The target is a bacterial antitoxin: MLAVNYSTIRENLKTYCDKVTDESETVIVTRKGEKNVVLISLEEWNALQKAARNAEYLAMLDRSIEQLSSGNGQSHELIEVNDE

The starting binder is a nanobody (VHH): QVQLQESGGGLVQAGSSLRLACAATGSTSSIVAMGWYRQAPGKQRGMVAIITKGGLTNYADSVKGRFTISRDNAKNTVYLQMNSLKPEDTATYYCHAIVVTTRGGDTDYNDYWGQGTQVTVSS

This is the structural model for those sequences.
Amino acid sequence: MLAVNYSTIRENLKTYCDKVTDESETVIVTRKGEKNVVLISLEEWNALQKAARNAEYLAMLDRSIEQLSSGNGQSHELIEVNDE
Amino acid sequence: QVQLQESGGGLVQAGSSLRLACAATGSTSSIVAMGWYRQAPGKQRGMVAIITKGGLTNYADSVKGRFTISRDNAKNTVYLQMNSLKPEDTATYYCHAIVVTTRGGDTDYNDYWGQGTQVTVSS
Repeated sequence: MLAVNYSTIRENLKTYCDKVTDESETVIVTRKGEKNVVLISLEEWNALQKAARNAEYLAMLDRSIEQLSSGNGQSHELIEVNDE
Repeated sequence: QVQLQESGGGLVQAGSSLRLACAATGSTSSIVAMGWYRQAPGKQRGMVAIITKGGLTNYADSVKGRFTISRDNAKNTVYLQMNSLKPEDTATYYCHAIVVTTRGGDTDYNDYWGQGTQVTVSS
């Protein structure tokens, strides 16, 4: 992880973008007033979003199980995943 | 093709610390993120912590300030330092990896899981 000031990034944008995508680097762009920005690859950003969706899906399942236990459950269509 | 092997679980008293490790082997160059999930009895798996290949981290609110995820890219290993353990941290802890594959312009993100390691925190 690198911390680089805004003016250095502006002067060398391609270099830092290439570090982010090709070397798996994370760059903190430092700015006045601590209005900092993070440069990350689209692949890493998508991985973080996938992890967040997995957690949200698992939380939704827990709520559905609680609803069934209380007798107020809603039916969800079950997709059969057993392939024999 | 990625295999994950956890270590470091056990039985400890509340207030103690543990350090989990997860070693990745196989096609590890395509791993874009690794992390830890946990599952308590009667619950679904919940995210604990994630770290990207570039070192960006995220934590569940319940563990912020107590748990620290780190990685050694040279060893393809991630660690979870668990401090100030509480009985509610009792769970099976699973190592997790996200692998990126690109084929014909399509990009797929696939999950890989370890077998799990038990952490039990007694009061």

The site centers on the target's helical stretch around E43 to K50, with S24, T26 and I40 alongside. The binder's CDR2 covers L48, E44 and those flanking residues, while CDR3 meets E43, N46, A47 and K50. Numbering is sequential along each chain, not by an antibody scheme.

All structures, and all verdicts on whether binding rises, falls or holds, come from computation rather than measurement. Each round mutates the incumbent, the best binder so far.

## Round 1: K53R + Y109F

Problem: Binder K53 in CDR2 rests on target S24. Y109 in CDR3 packs on target E43, N46 and K50 and hydrogen-bonds to N46. Could K53R + Y109F weaken the interaction?

Solution: Yes, it likely weakens it, and the incumbent stays. No reliable pose emerges. Losing the tyrosine hydroxyl may matter in this setting, but the two mutations cannot be separated.

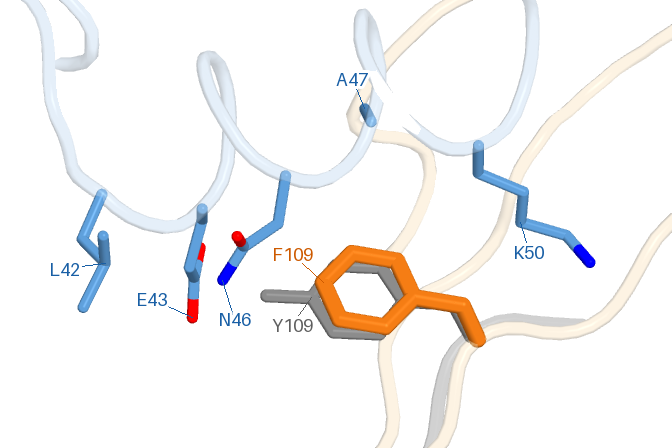
Y109F near target E43, N46 and K50, with the old side chain gray, the new one orange and target residues blue. Throughout, dashed lines are the polar contacts of just the one model drawn; the text follows the consensus of the predictions, so the two can differ.

## Round 2: I50R

Problem: Binder I50 in CDR2 packs against target L48. Does I50R reduce binding to the target?

Solution: Yes, predicted binding falls sharply, so I50 stays. The variant has no dependable pose. A long, charged arginine probably fits poorly against this nonpolar helix face.

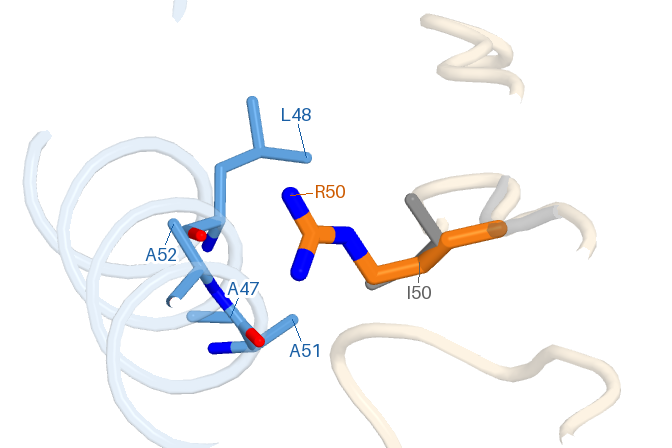
I50R laid onto the incumbent's pose, near target A47, L48, A51 and A52.

## Round 3: A33H + Y109D

Problem: Binder A33 in CDR1 grazes target A47, and Y109 lies across target E43, N46 and K50. Does A33H + Y109D weaken binding?

Solution: Yes, greatly, by prediction, and the pair is dropped. Its placement is uncertain. Histidine may crowd A47, or aspartate may replace useful ring packing with repulsion from E43.

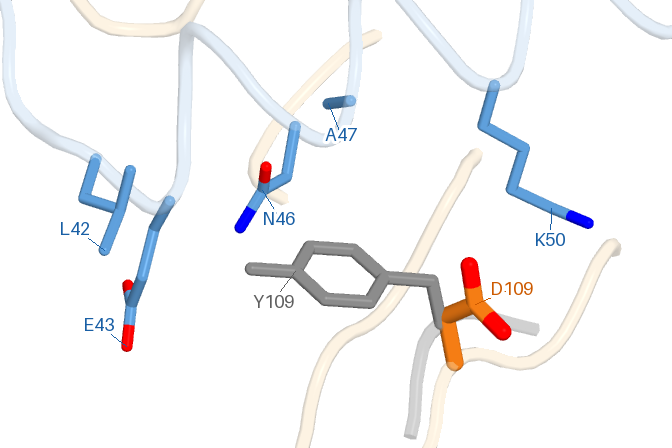
Y109D laid onto the incumbent's pose, near target E43, N46 and K50.

## Round 4: T52E + H96Q + Y109R

Problem: Binder T52 hydrogen-bonds to target E44 and packs on it and L48. H96 has no steady contact, and Y109 covers target E43, N46 and K50. Should T52E + H96Q + Y109R be avoided?

Solution: Yes, expected binding drops steeply, and the incumbent stands. No convincing pose forms. Like charges are plausible culprits, with glutamate beside target E44 and arginine beside target K50, though neither is tested alone.

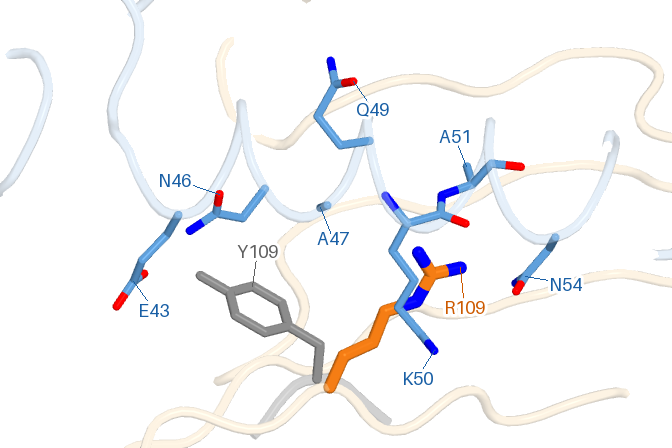
Y109R laid onto the incumbent's pose, near target E43, N46 and K50.

## Round 5: K53Y

Problem: Binder K53 leans on target S24, a loop residue. Could K53Y weaken the interaction?

Solution: Yes, it likely weakens it greatly, so lysine remains. The pose is unresolved. Perhaps this polar corner cannot accommodate a broad, rigid ring.

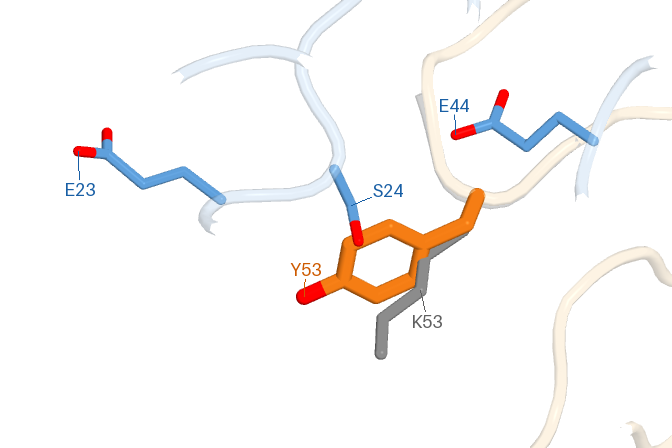
K53Y laid onto the incumbent's pose, near target E23, S24 and E44.

## Round 6: N58L + I98D + Y109F

Problem: Binder N58 in CDR2 has no steady contact, I98 in CDR3 packs on target A47 and K50, and Y109 hydrogen-bonds to target N46. Does N58L + I98D + Y109F reduce binding?

Solution: No, it increases predicted binding, and this becomes the incumbent. Binder L58 packs on target A51 and A52, D98 keeps A47 and forms a salt bridge with K50, and F109 only brushes E43 and N46. Binder I50 also reaches target A51, and framework M47 gains a backbone hydrogen bond to target N54, while V32 loses target E44. Added nonpolar cover and charge pairing probably outweigh the losses, though the credit belongs to the set.

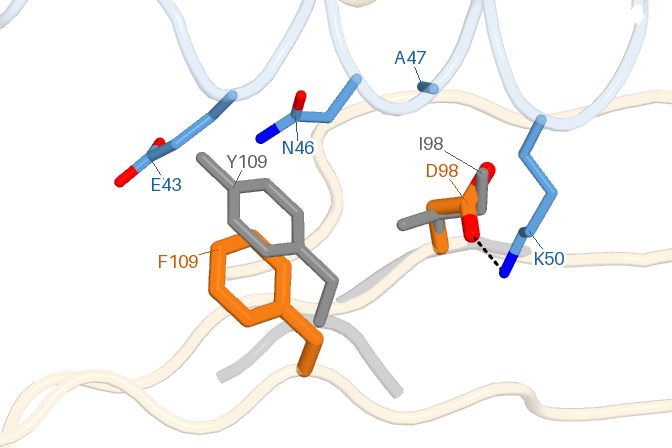
Y109F and I98D near target E43, N46, A47 and K50, with the old binder laid onto the new pose.

## Round 7: D98S

Problem: Binder D98 touches target A47 and pairs with target K50. Does D98S weaken binding?

Solution: Yes, in the model it does, so D98 stays. Serine only skims A47 and loses the salt bridge, and binder I50 leaves target L48. A new bridge from binder K43 to target D62 does not compensate, suggesting that the charge at 98 matters.

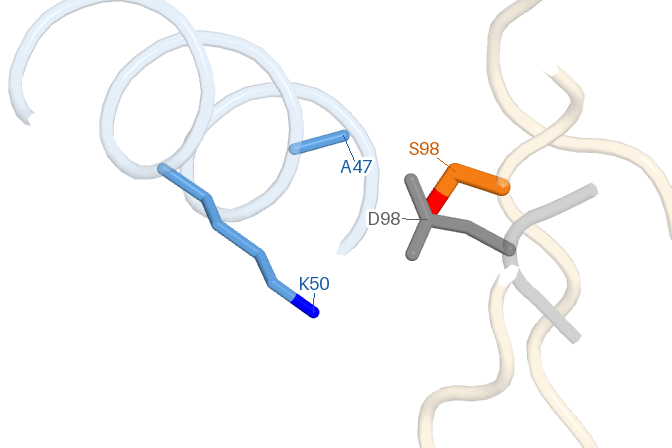
D98S near target A47 and K50.

## Round 8: L56D

Problem: Binder L56 in CDR2 packs on target I40 and L48. Should L56D be avoided?

Solution: Yes, predicted binding drops heavily, and leucine is kept. No trustworthy pose remains. Aspartate probably gives up hydrophobic packing and pays to bury its charge.

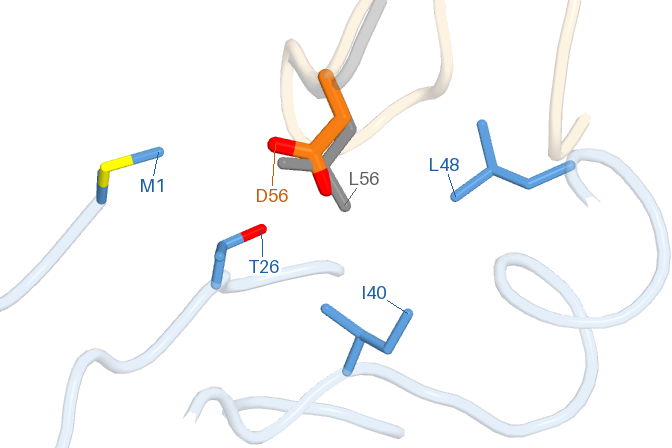
L56D laid onto the incumbent's pose, near target T26, I40 and L48.

## Round 9: G54P + L56D + F109W

Problem: The backbone of binder G54 hydrogen-bonds to target T26 and E44. L56 covers target I40 and L48, and F109 brushes E43 and N46. Could G54P + L56D + F109W weaken the interaction?

Solution: Yes, it likely weakens it severely, and the incumbent holds. The pose is again uncertain. Proline lacks a backbone NH and could distort the turn, but L56D alone already gives a large predicted loss, so the other mutations cannot be judged.

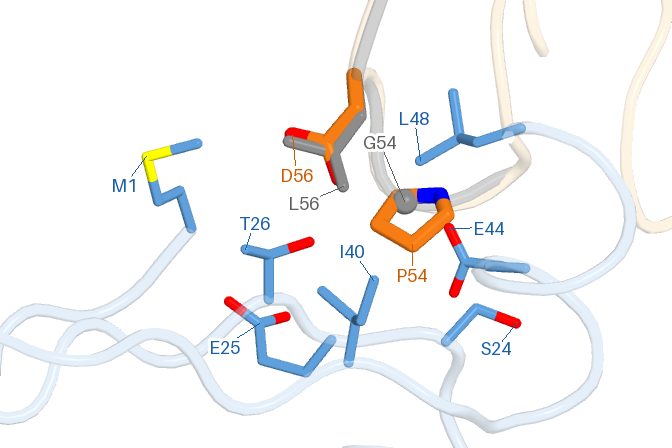
L56D and G54P laid onto the incumbent's pose, near target T26, I40, E44 and L48.

## Round 10: V32T

Problem: Binder V32 in CDR1 packs on target E43. Does V32T reduce binding?

Solution: Yes, it reduces modelled binding, so valine stays. Threonine has a similar shape and still packs on E43, so the contacts do not explain the loss.

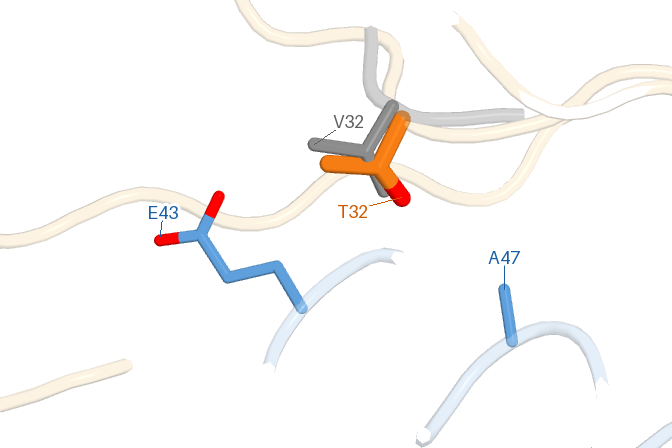
V32T near target E43 and A47.

## Round 11: D98K

Problem: Binder D98 sits on target A47, salt-bridged to target K50. Does D98K weaken binding?

Solution: Yes, the predicted loss is large, and aspartate is retained. The variant finds no secure pose. Repulsion from K50 would explain why reversing the charge costs more than removing it with serine.

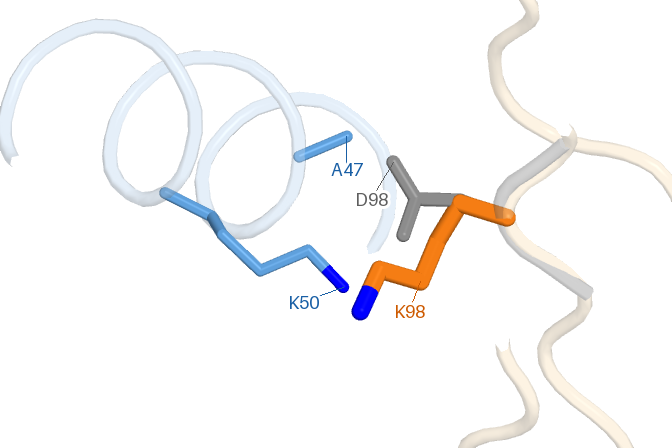
D98K laid onto the incumbent's pose, near target A47 and K50.

## Round 12: K53R

Problem: Binder K53 still rests on target S24. Should K53R, now on its own, be avoided?

Solution: Not necessarily; it is predicted to be neutral, and the incumbent is unchanged. Arginine hydrogen-bonds to S24 and packs on it and target E44. Such polar contacts may do little more than replace contacts with water.

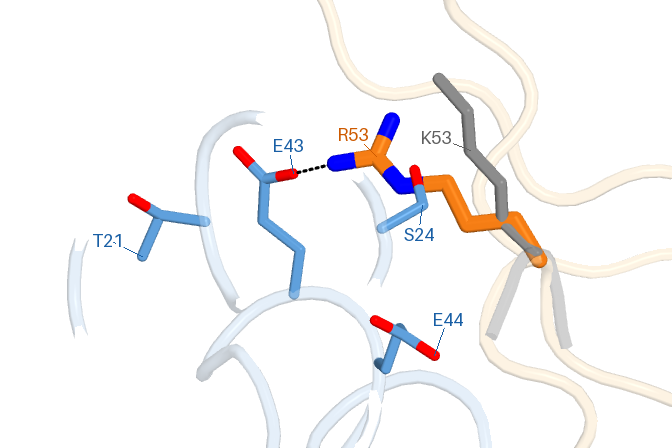
K53R near target S24, E43 and E44.

## Round 13: V100P

Problem: Binder V100 in CDR3 packs on target E43. Could V100P weaken the interaction?

Solution: Unlikely; it should strengthen it, and the variant becomes the incumbent. Proline keeps the E43 contact, binder V32 regains target E44, and D98 slips off target A47. These small changes hardly explain the gain, but proline may stiffen CDR3 in a useful shape.

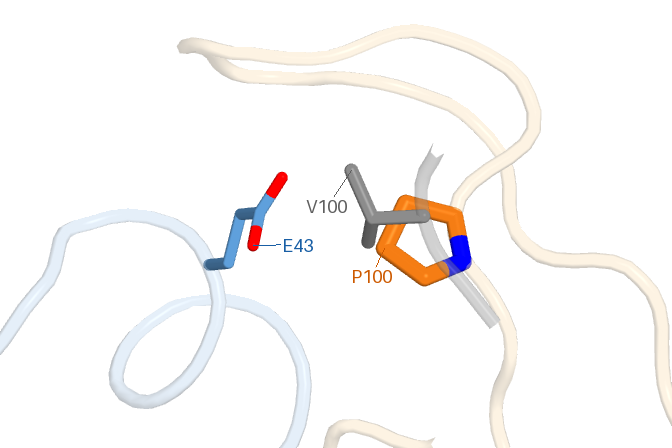
V100P beside target E43.

## Round 14: I50T + T52V

Problem: Binder I50 packs on target L48 and A51. T52 packs on target E44 and L48, hydrogen-bonding to E44. Does I50T + T52V reduce binding?

Solution: No, computed binding increases, and both mutations carry forward. T50 keeps only A51, while V52 retains the packing without the hydrogen bond. The pose shifts: binder Y37 meets target N54, R38 forms a salt bridge with target E56, and M47 now bonds to N54 backbone to backbone. The smaller residue at 50 and the nonpolar one at 52 may together let the framework settle closer.

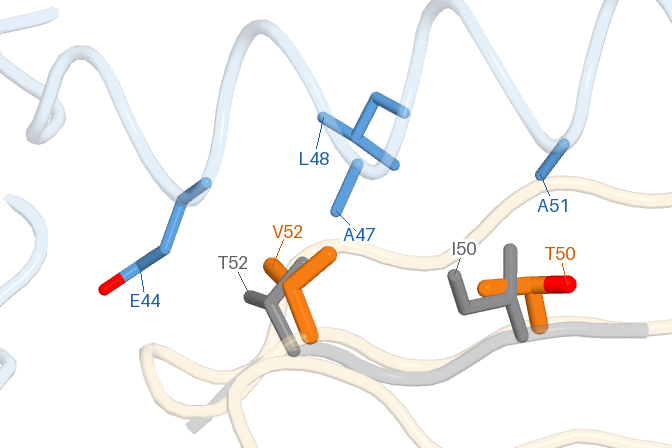
T52V and I50T near target E44, A47, L48 and A51.

## Round 15: A33R + V52Q + L58Q

Problem: Binder A33 grazes target A47, V52 packs on target E44 and L48, and L58 covers target A51 and A52. Does A33R + V52Q + L58Q weaken binding?

Solution: Yes, predicted binding is far weaker, and all three are discarded. No credible pose appears. Each puts a long polar side chain against a largely nonpolar surface, so any could be responsible.

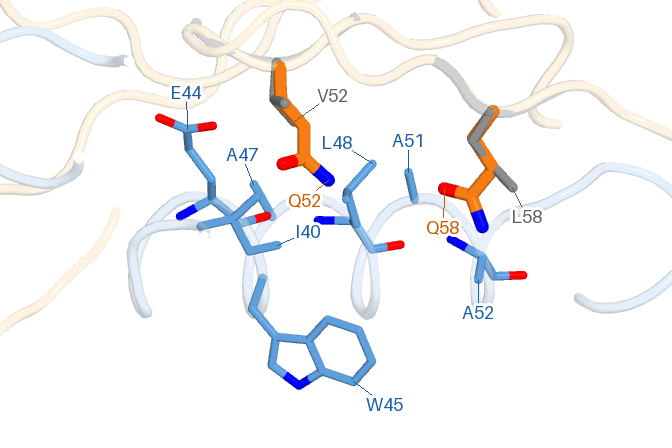
V52Q and L58Q laid onto the incumbent's pose, near target E44, L48, A51 and A52.

## Round 16: K53S

Problem: Binder K53 packs on target S24. Should K53S be avoided?

Solution: Not necessarily; it looks neutral in the model, and the incumbent keeps lysine. Serine trades S24 for a hydrogen bond to target E44, and binder D106 gains a backbone hydrogen bond to target N46. Position 53 apparently needs no positive charge.

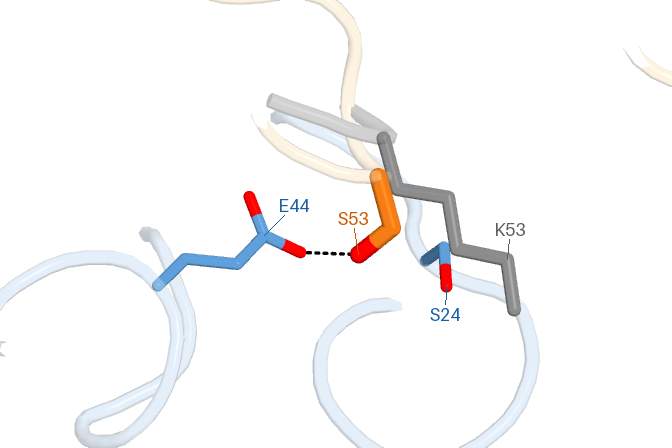
K53S near target S24 and E44.

## Round 17: T50M + K53R + F109D

Problem: Binder T50 touches target A51, K53 touches target S24, and F109 now packs on target N46 and A47. Could T50M + K53R + F109D weaken the interaction?

Solution: Yes, it likely weakens it greatly, and the incumbent stays. Binder M50 spreads over target A47, L48 and A51, and R53 forms a salt bridge with E44, but D109 makes no steady contact. The pose shifts, breaking the binder's Y37 and R38 contacts and V32's packing on E44. Since K53R was neutral earlier, the bulkier residue at 50 or the missing ring at 109 is the likelier cause.

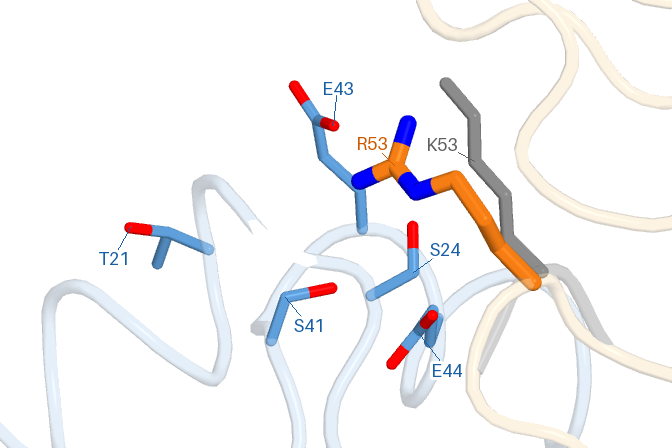
K53R near target S24, E43 and E44.

## What the target wants

The best design is the round 14 incumbent, carrying I50T + T52V + N58L + I98D + V100P + Y109F: QVQLQESGGGLVQAGSSLRLACAATGSTSSIVAMGWYRQAPGKQRGMVATIVKGGLTLYADSVKGRFTISRDNAKNTVYLQMNSLKPEDTATYYCHADVPTTRGGDTDFNDYWGQGTQVTVSS

It is predicted to bind far better than the start, with moderate confidence in the modelled interface.

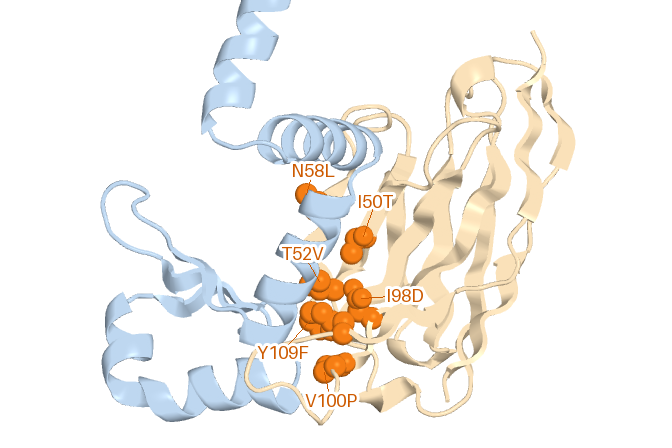
The final complex, with the target pale blue, the binder pale orange and side chains that differ from the start as orange spheres.

The predictions favor nonpolar cover for target I40, L48, A51 and A52, supplied by binder V52, L56 and L58, with a compact threonine at 50. They favor an acid at binder 98, which joins D111 in pairing with target K50. Near target E43 they prefer valine at 32 and proline at 100, and the best design keeps an aromatic ring at 109 over target N46 and A47. Binder G54 supplies backbone hydrogen bonds to target T26 and E44, while framework Y37, R38 and M47 extend the interface to target N54 and E56.

Binder position 53 tolerates lysine, arginine or serine, but tyrosine is disfavored. The predictions also argue against arginine at 50, aspartate at 56 and lysine at 98. Larger residues at 33, long polar ones at 52 and charges at 109 look risky too, although they appear only in combinations.